# Reshaping an antibody interface against a Sulfurospirillum periplasmic protein

Our starting design was an antibody Fv, modelled with loops from its heavy chain (HC) and light chain (LC) resting on loops and adjoining strands of a periplasmic protein from Sulfurospirillum. Nothing here was measured: structures and binding effects alike were computed.

The target: MMIRIFLSLIMALSAYSAQKSQDIEIPRTAYKDIYKYYLLEVGKQATVNYVVLRRQSFDTILYIKAEINCPSRYFRQIGYNAKSARNIPANNLTEWYQPAIGTIESDIVSYVCR

The starting design: VH: EVQLVQSGAEVKKPGSSVKVSCKASGYTFTDYFISWVRQAPGQGLEWMGVIDPKDGGTNYAQKFQGRVTITADESTSTAYMELSSLRSEDTAVYYCARLSAVRRKGSIYWGQGTLVTVSS VL: NFMLTQPHSVSESPGKTVTISCTRSSGSILDTKVQWYQQRPGSAPTTVIYEDDKRSSGVPDRFSGSIDSSSNSASLTISGLKTEDEADYYCQSSDSSLGSLVFGGGTKLTVL

Computed backbone of the complex, before any changes:
């Protein structure tokens, strides 16, 4: 059970993992608006970080999937969903670009790649 | 209990500015967003913008971008809307409203309205 | 962005039931919550329904709100109509992409 804590931990952590997402507000650098952005998930494969964010306004939530290449500081959007962080379609796929300093996308890159 | 009390009616000349106040009571001022909405005579409700009193963040309707400024003063629990470069089509009743928020749920409460008349 | 479409006017007799529709033109009515406001002539709007189906404090239970995802619409239903219900009614939702409020054009309810 204790060494199978890794396997039992994976099975138990799979139950926990339905709950383990980070919920950290992305610090903003340049200006205030009504939106607050929270990092919910981050995964990494090679140089690319796969992120899920929650954008929160006064009465709305939007879940956003994006990708970040930290060495280049490139960002691209994949899509968004108003209802679920788990089922985010590729409905806003953009090209890779380097966000301008002071934008939310630049702040997200800085936080994720710190 | 929740009350939004607005400043009194104003008569303005074209090209001037107006600043309307909205004093909130009966709740924690920074828990809820304040929106400004206007209604021209015989017309529907037109959204102008919104503020988060907690940090001063704003968003404005495109139509008013560059002419409207919304502010909030935590120490007096008062929101303000200033509209510049007034024209006759800006004649309307101006309302503040406290919104329900993901941060804090609740009903929407309206101020009593402030008539702004723009005439030469 | 999207529009919320309401009938311009509706009328019904005292004691009867009326339903006022609010149809969203694009995107889903389920994306954000719908509010309903009552406005009597010369008065500020007051909230009758918030968050789709919740009555504001002091609003009688003959007022109800509902959502129909298949027609992409919200509805305000007023049963047991009274002459005091004669007013303009506005639905309101939000555009999550613009961070804005969206109002319907309003419905004048006449109680005959």
């Amino acid at each position: 059970m204790m060494i199978r804590i890794f396997l039992s931990l994976i099975m138990a952590l799979s139950a926990y993992s339905a709950q383990k997402s980070q919920d950290i507000e992305i610090p903003r650098t340049a200006y205030k608006d009504i939106y607050k952005y929270y990092l919910l998930e981050v995964g990494k494969q090679a140089t690319v970080n796969y992120v899920v964010l929650r954008r929160q306004s006064f009465d709305t939530i939007l879940y956003i999937k994006a990708e970040i290449n930290c060495p280049s500081r490139y960002f691209r959007q994949i899509g968004y969903n108003a209802k679920s962080a788990r089922n985010i379609p590729a409905n806003n796929l953009t090209e890779w670009y380097q966000p301008a300093i002071g934008t939310i996308e630049s702040d997200i890159v800085s936080y994720v790649c710190r | 209990e929740v009350q939004l009390v607005q400043s009194g009616a104003e008569v303005k000349k074209p090209g001037s500015s107006v600043k309307v106040s909205c004093k909130a009571s009966g709740y924690t001022f920074t828990d809820y967003f304040i929106s400004w909405v206007r209604q021209a005579p015989g017309q529907g409700l037109e959204w102008m913008g919104v503020i988060d009193p907690k940090d001063g963040g704003t968003n404005y309707a495109q139509k008013f971008q560059g002419r409207v400024t919304i502010t909030a003063d935590e120490s007096t629990s008062t929101a303000y809307m200033e509209l510049s470069s007034l024209r006759s089509e800006d004649t309307a009743v101006y309302y503040c409203a406290r919104l329900s928020a993901v941060r804090r749920k609740g009903s929407i409460y309206w101020g009593q309205g402030t008539l702004v008349t723009v005439s030469s | 962005n999207f529009m919320l479409t309401q009938p311009h006017s509706v009328s019904e007799s005292p004691g009867k039931t009326v339903t006022i529709s609010c149809t969203r033109s694009s995107g889903s009515i389920l994306d954000t919550k719908v509010q309903w406001y009552q406005q009597r002539p010369g008065s500020a709007p007051t909230t009758v329904i918030y968050e789709d189906d919740k009555r504001s404090s002091g609003v009688p239970d003959r007022f109800s709100g509902s959502i129909d995802s298949s027609s992409n619409s919200a509805s305000l239903t007023i049963s047991g109509l009274k002459t005091e219900d004669e007013a303009d009614y506005y639905c309101q939702s939000s555009d999550s992409s613009l961070g804005s409020l969206v109002f319907g054009g309003g419905t004048k309810l006449t109680v005959l």

Numbering runs sequentially along each chain, and residues without HC or LC belong to the target.

Target Phe58 lay among HC Phe33, HC Leu99, LC Ser94 and LC Leu101, its backbone hydrogen-bonded to that of HC Val102. Target Ile34 met HC Phe33, HC Val50 and HC Asn59, while Lys36 formed salt bridges with HC Asp52 and HC Asp55. At each step, a script made substitutions in the best design so far, the incumbent.

## Step 1: LC threonine 32 to tryptophan, LC serine 97 to histidine

LC Thr32 had rested against target Thr60, and LC Ser97 had grazed Tyr35. Predicted binding became far weaker. No reliable pose emerged, so we can only suspect that the rings were too bulky.

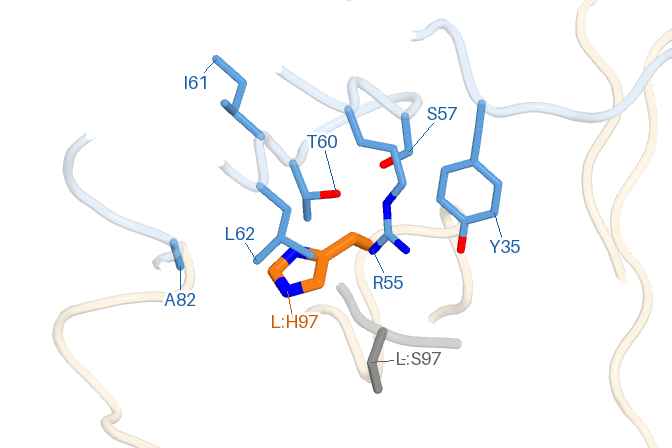
LC serine 97 to histidine, overlaid on the earlier pose near Tyr35 and Arg55, with the old side chain gray, the new orange and target residues blue. The close-ups each come from a single predicted structure, whose polar contacts are dashed; some don't hold up in repeat predictions, and the text doesn't count them.

## Step 2: HC aspartate 55 to glutamine, LC aspartate 31 to arginine, LC leucine 101 to isoleucine

HC Asp55 had paired with Lys36, LC Leu101 had leaned on Phe58, and LC Asp31 had lacked a consistent partner. The variant ranked far lower and could not be placed with confidence. Perhaps target Lys83 repelled the arginine, or isoleucine fitted Phe58 poorly.

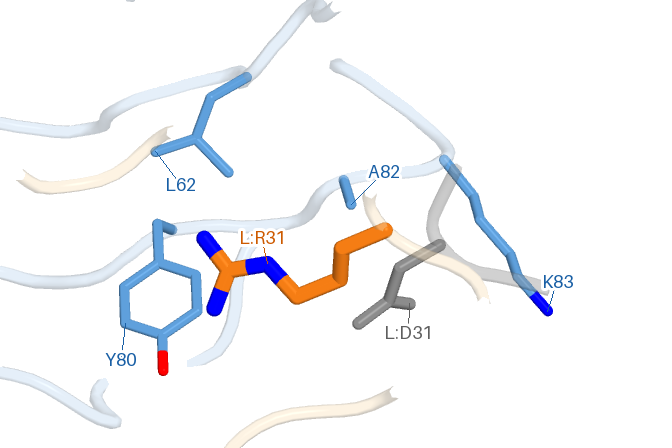
LC aspartate 31 to arginine, near target Ala82 and Lys83.

## Step 3: HC phenylalanine 33 to leucine, HC serine 100 to tyrosine, LC serine 96 to phenylalanine

HC Phe33 had spanned Ile34 and Phe58, and HC Ser100 had brushed Phe58 and Asp59. LC Ser96 had met Thr60 and made a backbone hydrogen bond with Arg55. The prediction was much weaker binding, with no dependable pose. Removing one ring while crowding in others may have spoiled the fit.

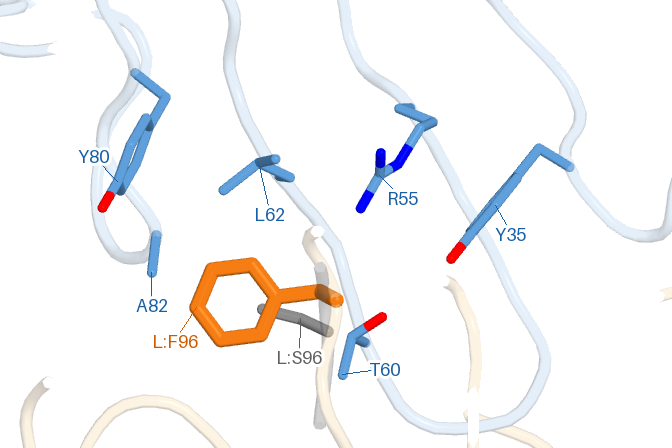
LC serine 96 to phenylalanine, near target Arg55 and Thr60.

## Step 4: LC leucine 30 to tryptophan, LC serine 96 to threonine

LC Leu30 had scarcely reached Lys83, while LC Ser96 had engaged Arg55 and Thr60. The ranking was essentially unchanged, and the incumbent stayed. Tryptophan lay against Lys83; threonine made backbone hydrogen bonds with Tyr35 and Arg55 but left Thr60. Gains and losses may have cancelled.

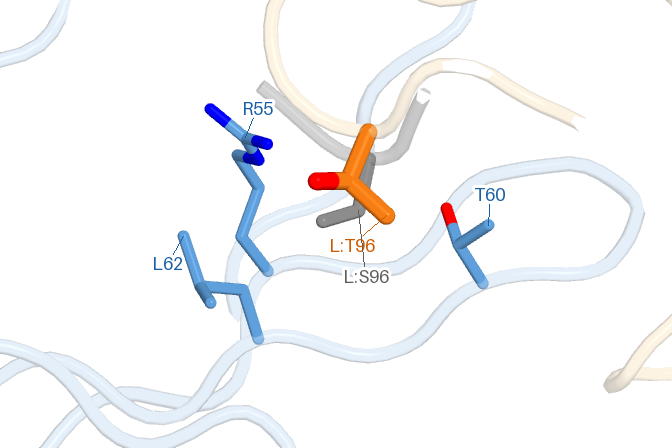
LC serine 96 to threonine, with target Arg55, Thr60 and Leu62.

## Step 5: HC aspartate 52 to glutamate, HC glycine 57 to lysine

HC Asp52 had bridged to Lys36, and HC Gly57 had skimmed Lys32, Asp33 and Ile34. This pair ranked far lower and left the pose uncertain. Glutamate kept the charge, so its longer reach, or a lysine crowding the target loop, seemed the likelier trouble.

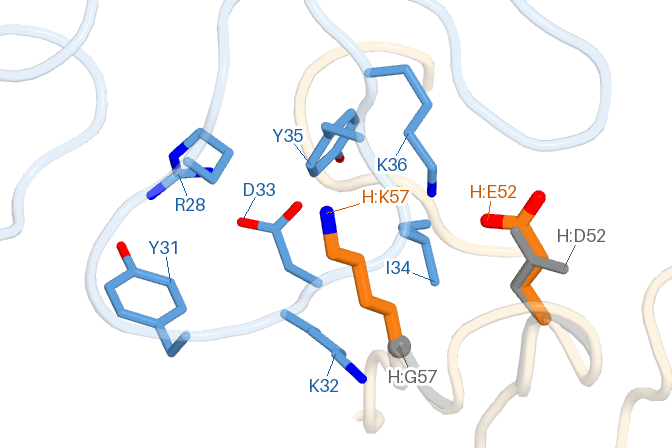
HC glycine 57 to lysine and HC aspartate 52 to glutamate, overlaid on the earlier pose near target Lys32, Ile34 and Lys36.

## Step 6: HC phenylalanine 33 to tyrosine, LC serine 97 to valine, LC serine 100 to threonine

HC Phe33 had covered Ile34 and Phe58, while LC Ser97 had only grazed Tyr35, and LC Ser100 Phe58. Predicted binding was far stronger, and this became the incumbent.

Tyrosine kept both ring contacts, added Ser57 and hydrogen-bonded to the Ile34 backbone. Valine settled against Tyr80 and made a backbone hydrogen bond with Arg55. Threonine remained marginal, and HC Val102 and LC Thr32 lost touch with Thr60. A hydroxyl anchoring the ring and a new nonpolar contact could both have helped, but their effects were not separated.

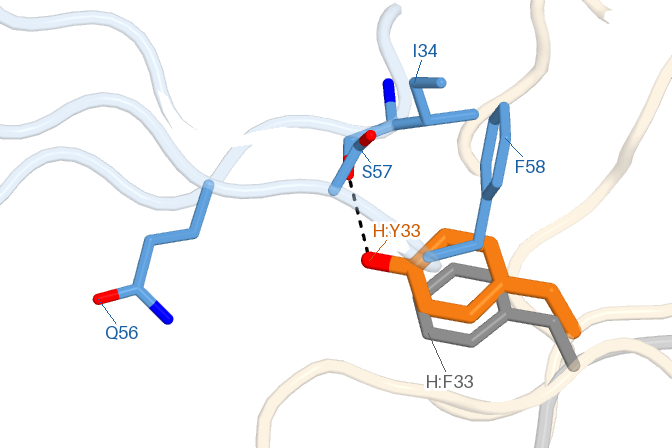
HC phenylalanine 33 to tyrosine, with target Ile34, Ser57 and Phe58.

## Step 7: HC asparagine 59 to glutamine, LC aspartate 31 to glutamate, LC glutamine 92 to isoleucine

In the new incumbent, HC Asn59 touched Ile34, LC Asp31 touched Ala82, and LC Gln92 just reached Asp59. The variant ranked far lower. Both lengthened side chains kept their partners, and isoleucine lost only a faint contact, so the contacts did not explain the drop.

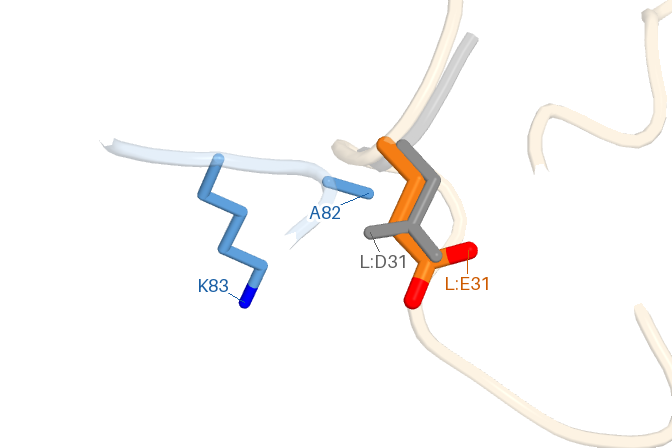
LC aspartate 31 to glutamate, beside target Ala82 and Lys83.

## Step 8: LC aspartate 95 to leucine, LC leucine 101 to isoleucine

LC Asp95 had brushed Thr60, and LC Leu101 had pressed against Phe58. Predicted binding weakened. The antibody took a different pose, with the new leucine grazing Tyr35 and the isoleucine lacking a lasting partner. Branching nearer the backbone may have cost LC 101 its fit against Phe58.

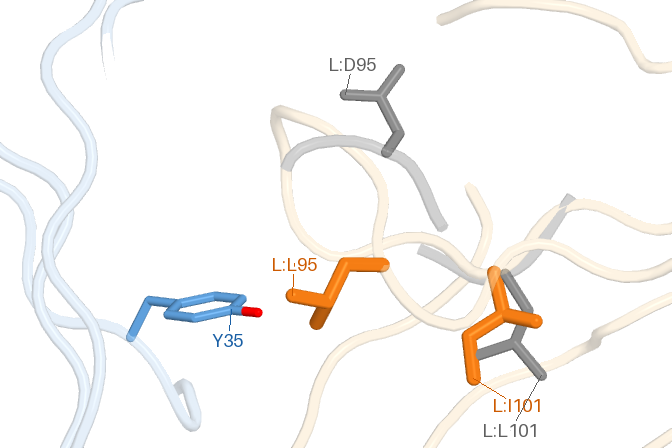
LC aspartate 95 to leucine and LC leucine 101 to isoleucine, with target Tyr35 and the old binder overlaid on the new pose.

## Step 9: HC valine 50 to methionine, HC serine 100 to isoleucine

HC Val50 had contacted Ile34 and Phe58, while HC Ser100 had bordered Phe58 and Asp59. The ranking fell sharply, and no trustworthy pose remained. Both side chains grew, perhaps beyond the room available around Phe58.

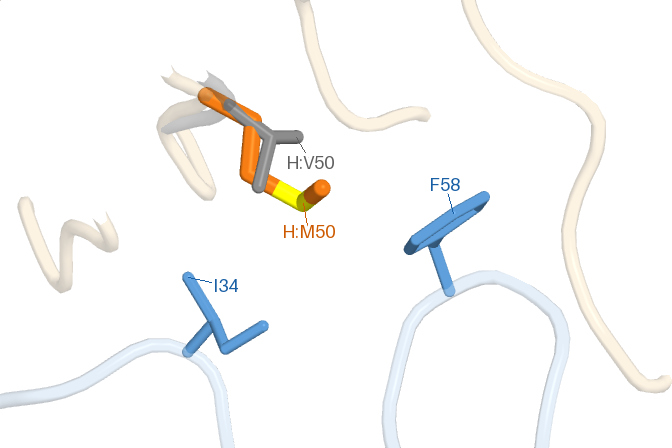
HC valine 50 to methionine, with target Ile34 and Phe58.

## Step 10: HC aspartate 55 to serine, LC aspartate 31 to isoleucine

HC Asp55 had touched Tyr31 and formed a salt bridge with Lys36; LC Asp31 had rested on Ala82. Stronger predicted binding made this the incumbent.

Serine kept Tyr31, and isoleucine covered Ala82 and Lys83. Both salt bridges to Lys36 disappeared, as did a backbone hydrogen bond between LC Leu98 and Tyr35, and HC Lys54 now lay near the likewise positive Lys36. Exposed salt bridges often contribute little, so better nonpolar contact may have outweighed these costs.

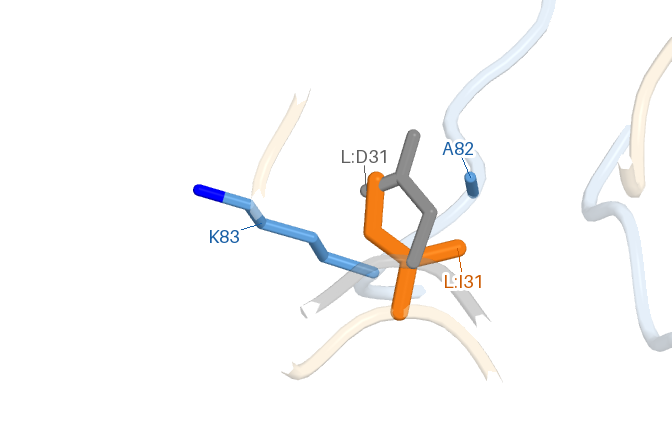
LC aspartate 31 to isoleucine, beside target Ala82 and Lys83.

## Step 11: HC tyrosine 33 to leucine, LC glycine 99 to leucine

HC Tyr33 had hydrogen-bonded to the Ile34 backbone and lain against Ile34, Ser57 and Phe58. LC Gly99 had skimmed Ile34, Tyr35 and Phe58. This variant ranked far lower, without a convincing pose. Leucine lacks tyrosine's ring and hydroxyl, and it may also have overfilled the glycine's place.

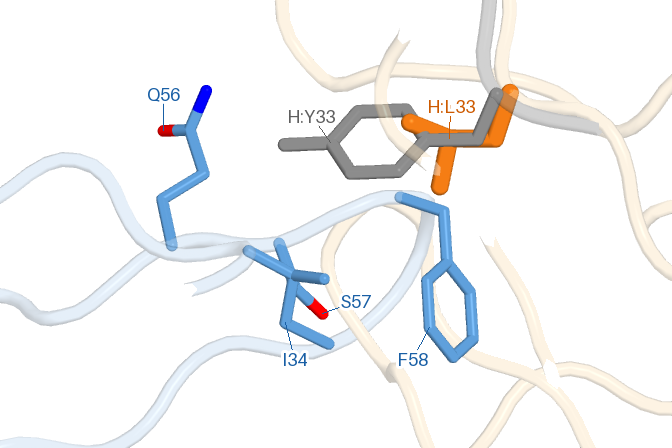
HC tyrosine 33 to leucine, overlaid on the earlier pose near target Ile34, Ser57 and Phe58.

## Step 12: HC aspartate 52 to tyrosine, HC arginine 104 to tyrosine

By now HC Asp52 only grazed Ile34, and HC Arg104 had no regular target partner. The variant ranked higher and replaced the incumbent.

HC Tyr52 lay against Tyr31 and Ile34, and HC Ser55 gained a hydrogen bond to the Asp33 backbone. Trading an unpaired acid for a ring plausibly suited this nonpolar patch. HC Tyr104 made no consistent contact, though it could have helped indirectly.

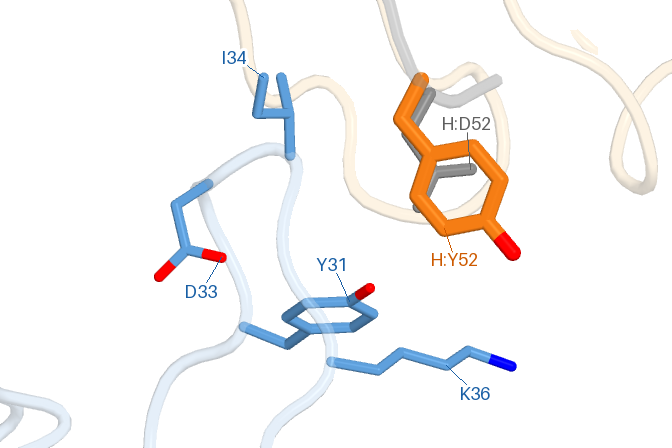
HC aspartate 52 to tyrosine, with target Tyr31, Asp33, Ile34 and Lys36.

## Step 13: HC tyrosine 33 to leucine, HC serine 100 to phenylalanine

HC Tyr33 had held Ile34, Ser57 and Phe58, while HC Ser100 had lightly met Phe58 and Asp59. Binding was predicted to be far weaker.

Leucine kept only Phe58, and phenylalanine lay against the charged Asp59. HC Val50 lost Phe58 and HC Tyr52 lost Tyr31, although HC Lys54 also left Lys36. The missing hydrogen bond and the added bulk may both have unsettled the neighbouring contacts.

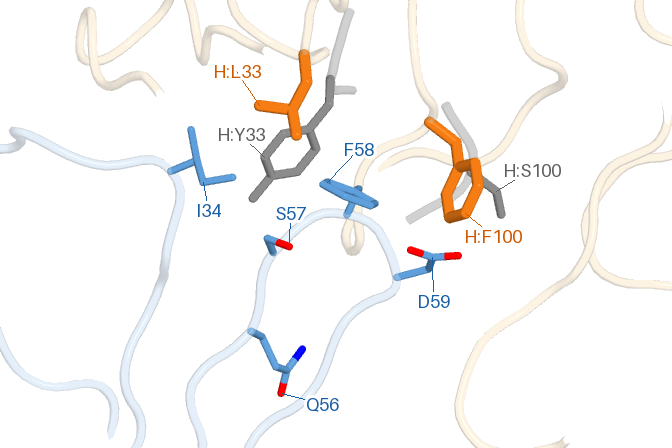
HC tyrosine 33 to leucine and HC serine 100 to phenylalanine, with target Ile34, Phe58 and Asp59.

## Step 14: HC tyrosine 33 to leucine, HC glycine 57 to valine

HC Tyr33 had linked the Ile34 and Phe58 loops, and HC Gly57 had skirted Lys32, Asp33 and Ile34. The result ranked far below the incumbent, its pose unresolved. Losing the tyrosine probably hurt, though valine might also have strained a loop that needed glycine.

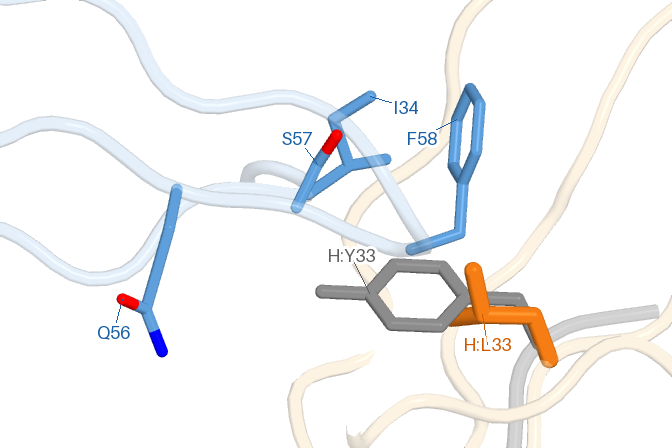
HC tyrosine 33 to leucine, overlaid on the earlier pose beside target Ile34, Gln56, Ser57 and Phe58.

## What this target wants from a binder

The best design came from step 12 and also carried the substitutions of steps 6 and 10. It ranked far higher than the start, with a confidently predicted interface.

Its sequence: VH: EVQLVQSGAEVKKPGSSVKVSCKASGYTFTDYYISWVRQAPGQGLEWMGVIYPKSGGTNYAQKFQGRVTITADESTSTAYMELSSLRSEDTAVYYCARLSAVRYKGSIYWGQGTLVTVSS VL: NFMLTQPHSVSESPGKTVTISCTRSSGSILITKVQWYQQRPGSAPTTVIYEDDKRSSGVPDRFSGSIDSSSNSASLTISGLKTEDEADYYCQSSDSVLGTLVFGGGTKLTVL

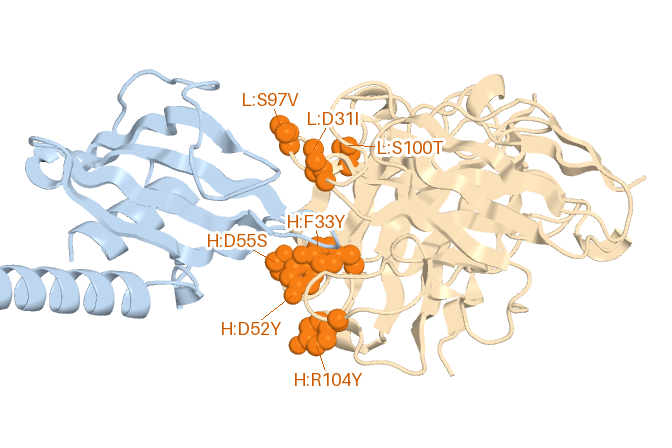
The final complex, with the target pale blue, the binder pale orange and side chains changed from the start as orange spheres.

The predictions favored a nonpolar cradle for target Ile34 and Phe58. HC Tyr33 and HC Val50 touched both, the tyrosine adding a hydrogen bond to the target backbone. HC Tyr52 and HC Asn59 flanked Ile34, while HC Leu99, HC Ala101 and LC Leu101 surrounded Phe58.

Around that core, they favored hydrophobic side chains at LC 31 and LC 97, facing Ala82 and Tyr80, and small polar ones at HC 55 and LC 94, hydrogen-bonding to Asp33 and Asp59. Backbone hydrogen bonds tied HC Val102 to Phe58, and LC Ser96 and LC Val97 to Arg55. The salt bridges to Lys36 appeared dispensable.

They disfavored designs with leucine at HC 33, isoleucine at LC 101, bulk at HC 100, or replacements for HC Gly57 and LC Gly99. Every step changed several residues, so these preferences remained inferences from combinations, firmest where a pattern recurred.